# Mutating a minibinder against a Bifidobacterium winged helix-turn-helix regulator

The binder covers a largely helical surface of its target, a winged helix-turn-helix transcriptional regulator from Bifidobacterium. Leucine, isoleucine, valine and phenylalanine make much of this surface hydrophobic, with arginines and aspartates alongside. The binder is a 64-residue minibinder with two helices joined by a loop.

Target sequence: MRKTVIRRGEPPIISEILSALSDPTRREILESLRERSMSAGEISSMLQMKPSAVSYHLSYLYDSGLICRMRQENRLIYRLNLTAIDELIVYFVNLSKNDGTQSHDFSEKKE

Starting binder: DEEEEEEEERRKLRERFIEKVLKLLFEFKEPNGNLSPSEWEELSKSISRLYKEYLKKVKKIESQ

Predicted complex (target, then binder):
């Protein structure tokens, strides 16, 4: 896992995460995945969406880092990427704590 | 089984915390993910408040 920071201590995912959250359909998908993991077919059925539209939004969310996927049987199962959300939370918490934002260390540097 | 119940409580607390954070983030409808400086500050303060509340609940579970 090369969660290597391209910028100084800020994951590049924050603006991508916010952009991904700007679409109401992707927000619905995220709410569903917050409750349980699902395949693309399950998401299509639950939200009554065309498979191609679901696939597009899942790719967008995956590229932003907000969801993970794993292969189970012959299907991809998606779930919320809680690690990425934790990193987002820590980033904002540290911003509110640091009045100076000097040599601020992100709360977690993992590889 | 006590460890299992404690883990379940922690998991539920984290799930509810994540839910609150996501709902807060959903209020910022920026198409390109750009927030004004004041929006960044408000988001940071709100997330920090939710995080502090979450940590208090976790510490209650762990400090018994």
């Amino acid at each position: 896992m090369r969660k290597t920071v391209i910028r100084r201590g800020e994951p590049p995912i924050i603006s991508e995460i916010l952009s991904a959250l700007s679409d109401p359909t992707r927000r619905e998908i995220l709410e569903s995945l917050r409750e349980r993991s699902m395949s693309a077919g399950e998401i299509s059925s639950m939200l009554q969406m065309k498979p191609s539209a679901v696939s597009y939004h899942l790719s967008y969310l995956y590229d932003s880092g907000l969801i993970c996927r794993m292969r189970q049987e012959n299907r991809l199962i998606y779930r919320l990427n809680l690690t990425a959300i934790d990193e987002l939370i820590v980033y904002f918490v540290n911003l509110s704590k640091n009045d100076g934002t000097q040599s601020h260390d992100f709360s977690e540097k993992k590889e | 089984d006590e460890e299992e119940e404690e883990e379940e409580e922690r998991r539920k607390l984290r799930e509810r915390f994540i839910e609150k954070v996501l709902k807060l983030l959903f209020e910022f409808k920026e198409p390109n993910g750009n927030l004004s400086p004041s929006e960044w500050e408000e988001l940071s303060k709100s997330i920090s408040r939710l995080y502090k509340e979450y940590l208090k609940k976790v510490k209650k579970i762990e400090s018994q």

None of these binders has been made or assayed, so all structures and binding effects are computed predictions. Each round mutates the parent sequence, meaning the best design so far, and is compared with it. Mutations always refer to binder positions.

## Round 1: F26D + S48V

What happens when both helices change at once? The calculation disfavors F26D + S48V. In the parent sequence, F26 lies against target L21, R27 and E31, and S48 hydrogen-bonds to target S96. The variant has no reliable modelled pose. Aspartate removes a broad ring and valine removes a hydroxyl, so either could be responsible.

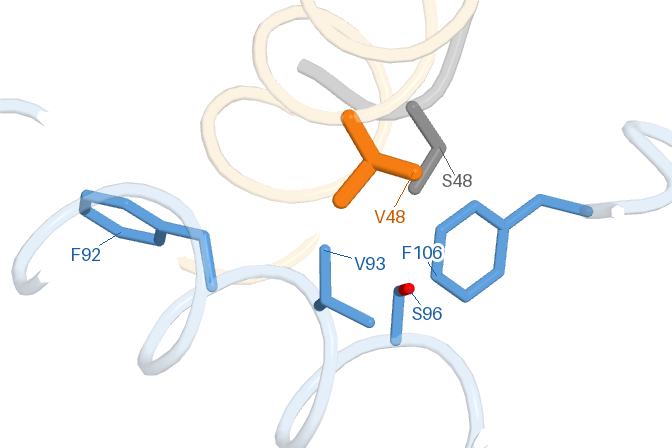
S48V near target F92, V93 and S96, with the old side chain gray, the new one orange and target residues blue. The close-ups each come from a single predicted structure, whose polar contacts are dashed; some don't hold up in repeat predictions, and the text doesn't count them.

## Round 2: I18V

Does one methyl group on the first helix matter? I18V leaves the prediction essentially unchanged. Valine touches target L82 and I85 just as isoleucine does, although binder W40 loses contact with target L18. Either branched side chain seems to suit this patch, and the parent sequence stays.

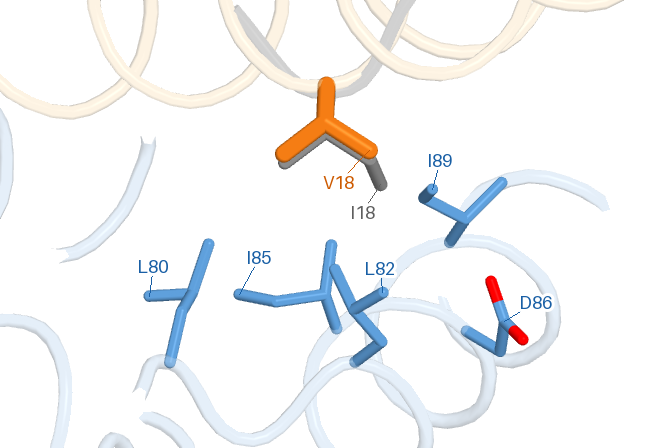
I18V among target L80, L82, I85, D86 and I89.

## Round 3: P31L + L43F

How do a loop leucine and a second-helix phenylalanine fare? P31L + L43F is disfavored by the calculation. In the parent sequence, P31 only grazes target S22, while L43 rests on target F92. The variant cannot be placed with confidence. Losing proline may loosen the loop, or the new ring may fit poorly.

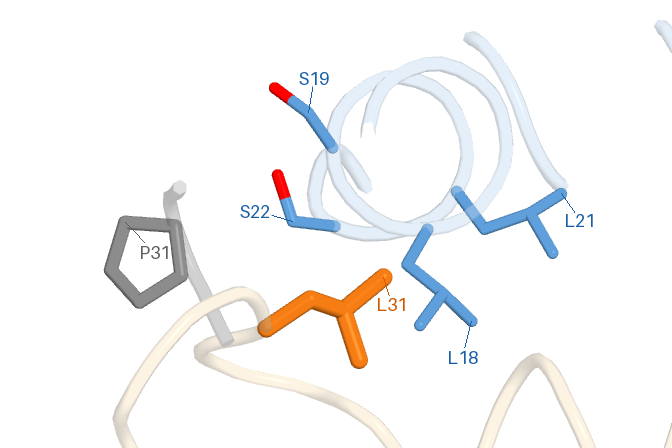
P31L, overlaid on the parent's pose, near target L18, L21 and S22.

## Round 4: F17Y + L22I + K23Y + L25H

What follows from reworking the first helix? The calculation disfavors F17Y + L22I + K23Y + L25H. Originally F17 meets target I89, L22 meets target L80, and L25 meets target L21 and L88, while K23 has no steady partner. No dependable pose emerges. A polar histidine between leucines is a plausible cause, but it is not tested alone.

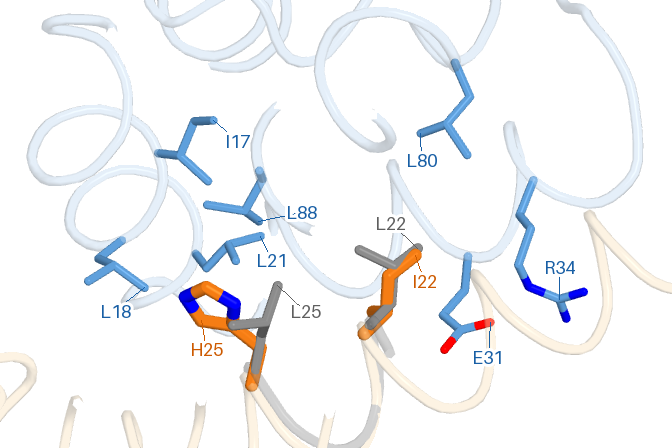
L25H and L22I, overlaid on the parent's pose, near target L21, R34, L80 and L88.

## Round 5: R14H + W40L

What do two smaller side chains do? R14H + W40L is strongly favored by the calculation and becomes the parent sequence. On the first helix, H14 replaces arginine's salt bridge to target D86 with a hydrogen bond. On the second, L40 keeps tryptophan's contact with target F92 but gives up target I14 and L18. Binder Y51 also loses target I89.

These losses do not explain the gain. Less bulk may let the binder seat better, though neither mutation can be credited separately.

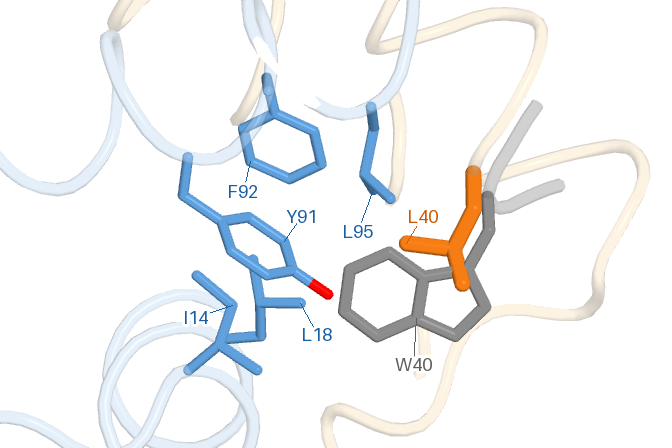
W40L near target I14, L18, F92 and L95.

## Round 6: E19K + S44A

What comes of reversing a charge and removing a hydroxyl? The calculation favors E19K + S44A, and both are carried forward. E19 forms a salt bridge with target R34, whereas K19 lies against that arginine despite their like charges. S44 hydrogen-bonds to the backbone of target F92 and touches target S96, whereas A44 nestles against target F92 and L95.

Binder L25 and F28 also reach target L18, and binder L40 reaches target L95, although binder L22 leaves target I85. Better nonpolar packing may outweigh the lost polar bonds.

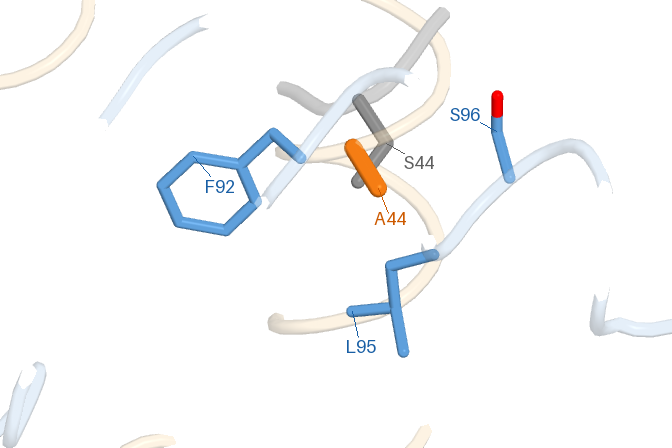
S44A beside target F92, L95 and S96.

## Round 7: R10K + K29V + E41I + R49K

How does exchanging four charged residues turn out? R10K + K29V + E41I + R49K is favored, and this variant becomes the parent sequence. K29 sits near the similarly charged target R27, and E41 near the similarly charged target D99. Their replacements make hydrophobic contacts, V29 with target L21 and I41 with target L95.

Trading repulsion for packing probably explains the gain, since positions 10 and 49 have no steady target contact before or after. Nearby, binder L22 gains target R34 and binder E30 gains target R27, while binder L25 and F28 lose target L18.

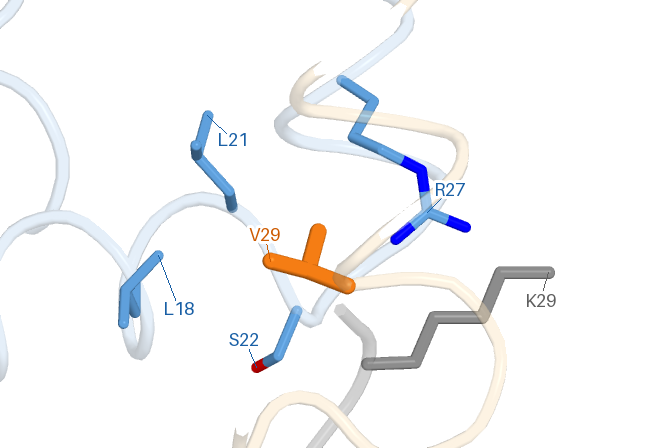
K29V near target L18, L21, S22 and R27.

## Round 8: F17W + L22F + F26Y + I47V

What is the effect of three larger side chains and one smaller? The calculation strongly disfavors F17W + L22F + F26Y + I47V. W17 still touches target I89, and V47 still touches target I89 and F92. F22 turns from target R34 to target L80 and I85, while Y26 trades target L30 for a hydrogen bond to target E31.

Elsewhere, binder H14 loses its bond to target D86 and binder V21 loses target I89. The added bulk may push the first helix out of position.

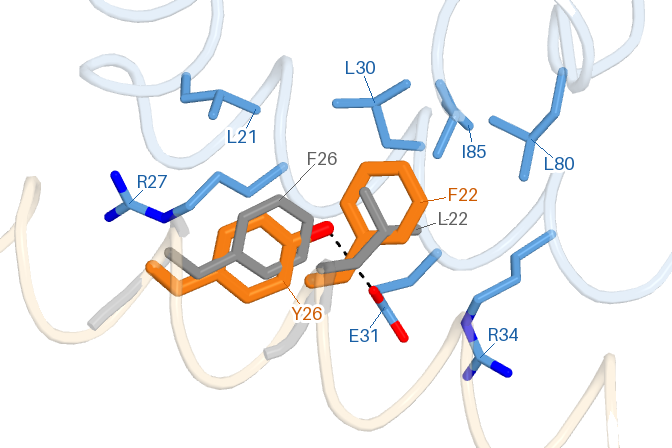
F26Y and L22F near target L21, R27, E31, L80 and I85.

## Round 9: L13A + V21A + F26Y + I41L

How does tyrosine at 26 fare in different company? L13A + V21A + F26Y + I41L is neither favored nor disfavored, so the parent sequence stays. Y26 again hydrogen-bonds to target E31. A21 and L41 only brush target I89 and L95, respectively, where their predecessors pack, and position 13 stays off the interface. Tyrosine seems tolerable here, suggesting that round 8's penalty involves its other mutations.

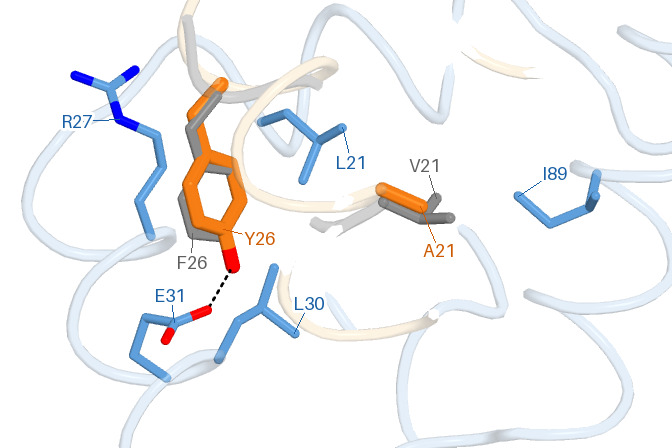
F26Y and V21A near target L21, R27, E31 and I89.

## Round 10: F26H

What about histidine at this position? F26H is strongly disfavored by the calculation. Phenylalanine lies against target L21, R27 and L30, but with histidine the binder has no trustworthy pose. This single mutation shows that a ring alone is not enough. Histidine is probably too small and polar for a site lined by leucines and an arginine's aliphatic stem.

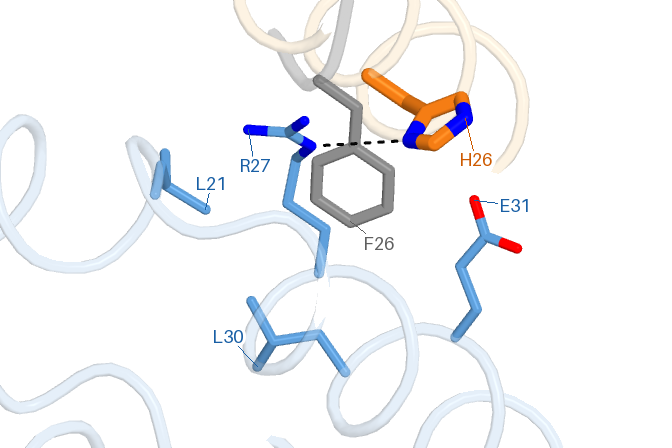
F26H near target L21, R27, L30 and E31.

## Round 11: L43M + I47P + S48N + Y51E

What happens when the second helix's contact face is rewritten? The calculation weighs heavily against L43M + I47P + S48N + Y51E. The original residues together cover target I89, F92 and V93, and S48 bonds to target S96. The variant's position is unresolved. Proline may break the helix, and glutamate would bring charge to a hydrophobic patch, but their effects cannot be separated.

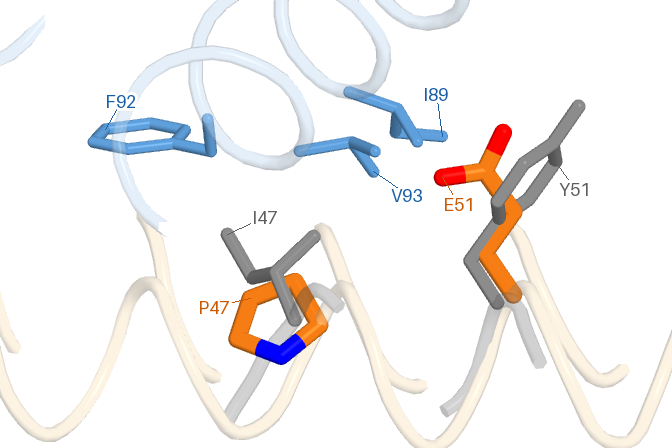
Y51E and I47P, overlaid on the parent's pose, near target I89, F92 and V93.

## Round 12: L40Q + L43Y

How do an amide and a phenol compare with two leucines? L40Q + L43Y is disfavored. Both leucines rest on target F92, and L40 also meets target L95. Q40 merely skims target L95, and Y43 has no steady contact. Binder L35 in the loop loses target L18 too. Uncovering this hydrophobic surface is the likely cost.

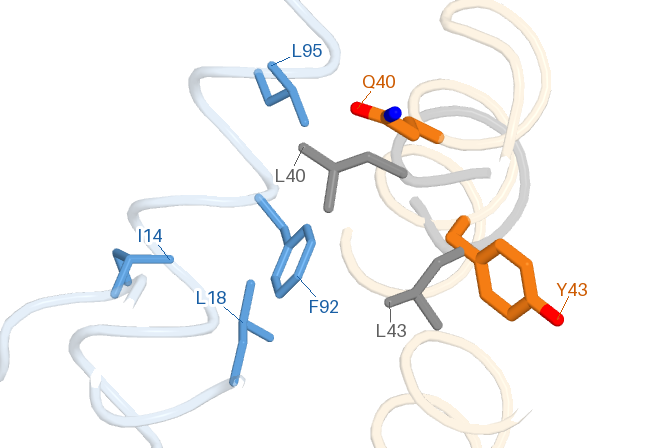
L40Q and L43Y near target I14, L18, F92 and L95.

## Round 13: H14Y + F26W

What do larger rings at 14 and 26 bring? The calculation rates H14Y + F26W about level with the parent sequence, which stays. Y14 preserves the hydrogen bond to target D86 and adds contact with target L82. W26 keeps target L21 and R27 but loses target L30. Both rings appear to fit, although opposing effects could be cancelling.

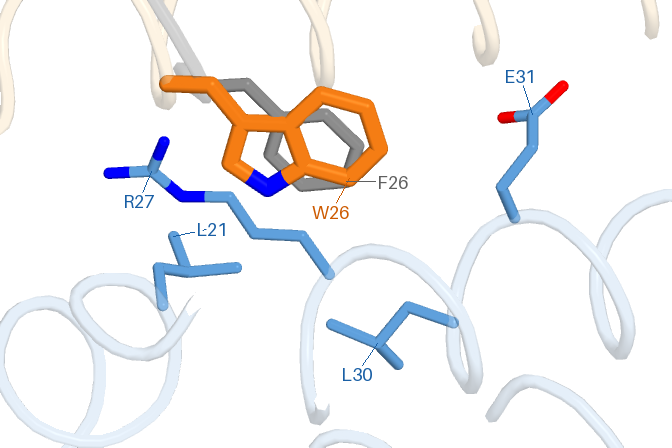
F26W near target L21, R27, L30 and E31.

## Round 14: L22T + Y51M

How does the binder respond to threonine at 22 and methionine at 51? L22T + Y51M is strongly disfavored by the calculation. In the parent sequence, L22 leans on target R34 and Y51 covers target I89 and V93. No convincing pose remains. Threonine is shorter, more polar and less suited to a helix, while methionine lacks tyrosine's flat face, so either could contribute.

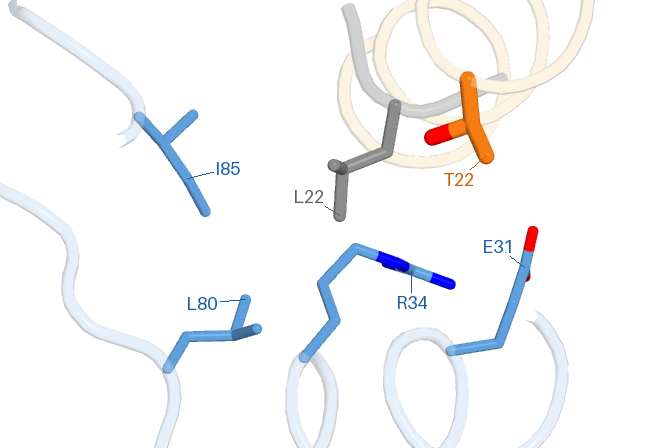
L22T near target E31, R34, L80 and I85.

## Round 15: E9L + E62D

What do changes near the chain's ends do? E9L + E62D makes no appreciable difference to the calculation and is not kept. Neither position steadily touches the target before or after, which probably explains the result. A salt bridge appears between binder K45 and target D99 without an evident benefit.

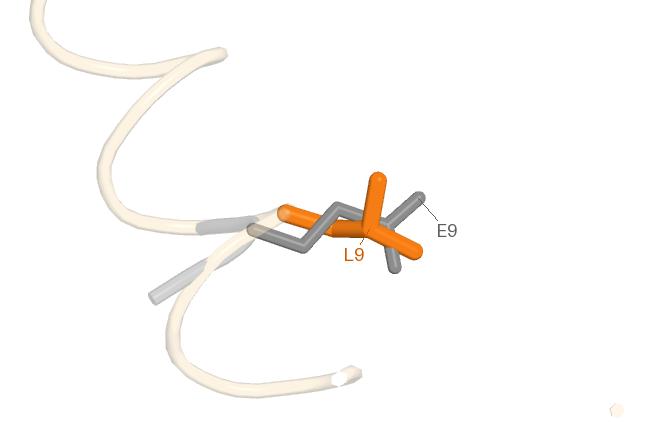
E9L, with no target residue close enough to be drawn.

## Round 16: K19S + F26W

How does tryptophan at 26 fare when paired with serine at 19? The calculation strongly disfavors K19S + F26W. S19 still touches target R34, without lysine's like charge, and W26 meets target L21, R27 and E31 but not L30. Binder L22 and E30 lose target R34 and R27, respectively.

Those losses also occur in the neutral round 13, so they explain little. Suspicion falls on serine, perhaps for its lower helix propensity, or on the pairing.

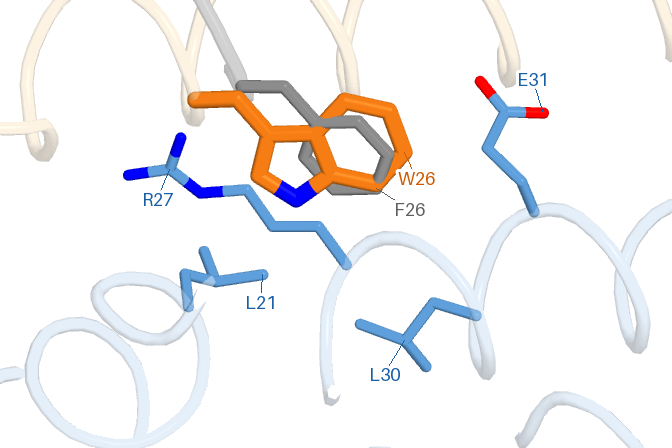
F26W beside target L21, R27, L30 and E31.

## Round 17: F17L

What if position 17 gives up its ring? F17L is favored by the calculation and becomes the parent sequence. Leucine rests on target I89 just as phenylalanine does, so the contacts do not reveal why. A smaller side chain may fit more comfortably, consistent with tyrosine and tryptophan appearing here only in disfavored combinations.

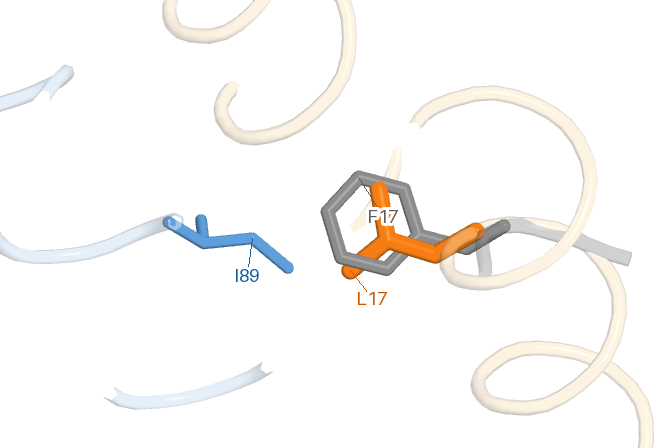
F17L beside target I89.

## Round 18: L25W + V29Y + L40Y + L43F

What results from four aromatic replacements? L25W + V29Y + L40Y + L43F is strongly disfavored, and the parent sequence stays. W25 adds target L18 and F92 to leucine's contacts, while Y29 shifts from target L21 to S22. Y40 packs against target F92 and L95, which L40 only grazes in this parent, and F43 stays on target F92.

However, binder F26 loses target L30, binder L35 loses target L18, and binder I41 loses target D99. The rings may crowd their neighbors out of place.

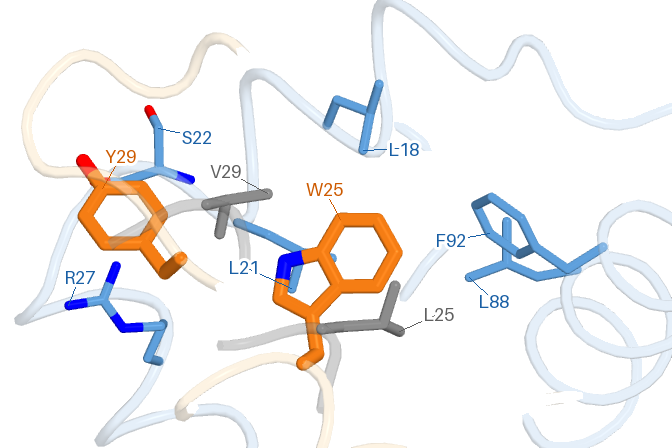
L25W and V29Y near target L18, L21, S22, L88 and F92.

## The final design

The best design comes from round 17, and the calculation strongly favors it over the starting binder. It carries R10K + R14H + F17L + E19K + K29V + W40L + E41I + S44A + R49K, and its interface is predicted with confidence.

Final binder: DEEEEEEEEKRKLHERLIKKVLKLLFEFVEPNGNLSPSELIELAKSISKLYKEYLKKVKKIESQ

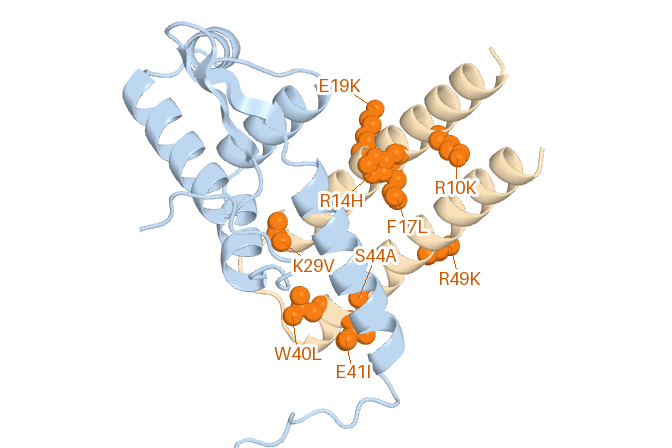
The final complex, with the target pale blue, the binder pale orange and side chains that differ from the start as orange spheres.

## What this target wants from a binder

On the first helix, the predictions favor a large, mostly nonpolar ring at 26, against target L21, R27 and L30. Phenylalanine serves, and tyrosine or tryptophan is tolerated in some combinations. Aliphatic residues suit the positions around it: L17 and V21 on target I89, isoleucine or valine at 18 on target L82 and I85, and L25 and V29 on target L21. Position 14 offers a hydrogen bond to target D86, while K19 and L22 lie along target R34.

On the second helix, the favored design covers target F92 and L95 with modest nonpolar side chains at 41, 43, 44 and 47, with leucine at 40 nearby. Y51 spans target I89 and V93. Polar partners complete this face, with S48 bonding to target S96 and K45 pairing with target D99.

The predictions argue against histidine at 26, polar replacements over the hydrophobic patches, proline within the second helix and several bulky rings added together. Most of this evidence comes from combined mutations, so individual preferences remain tentative. Overall, the calculation favors compact hydrophobic packing, even where a salt bridge is given up along the way.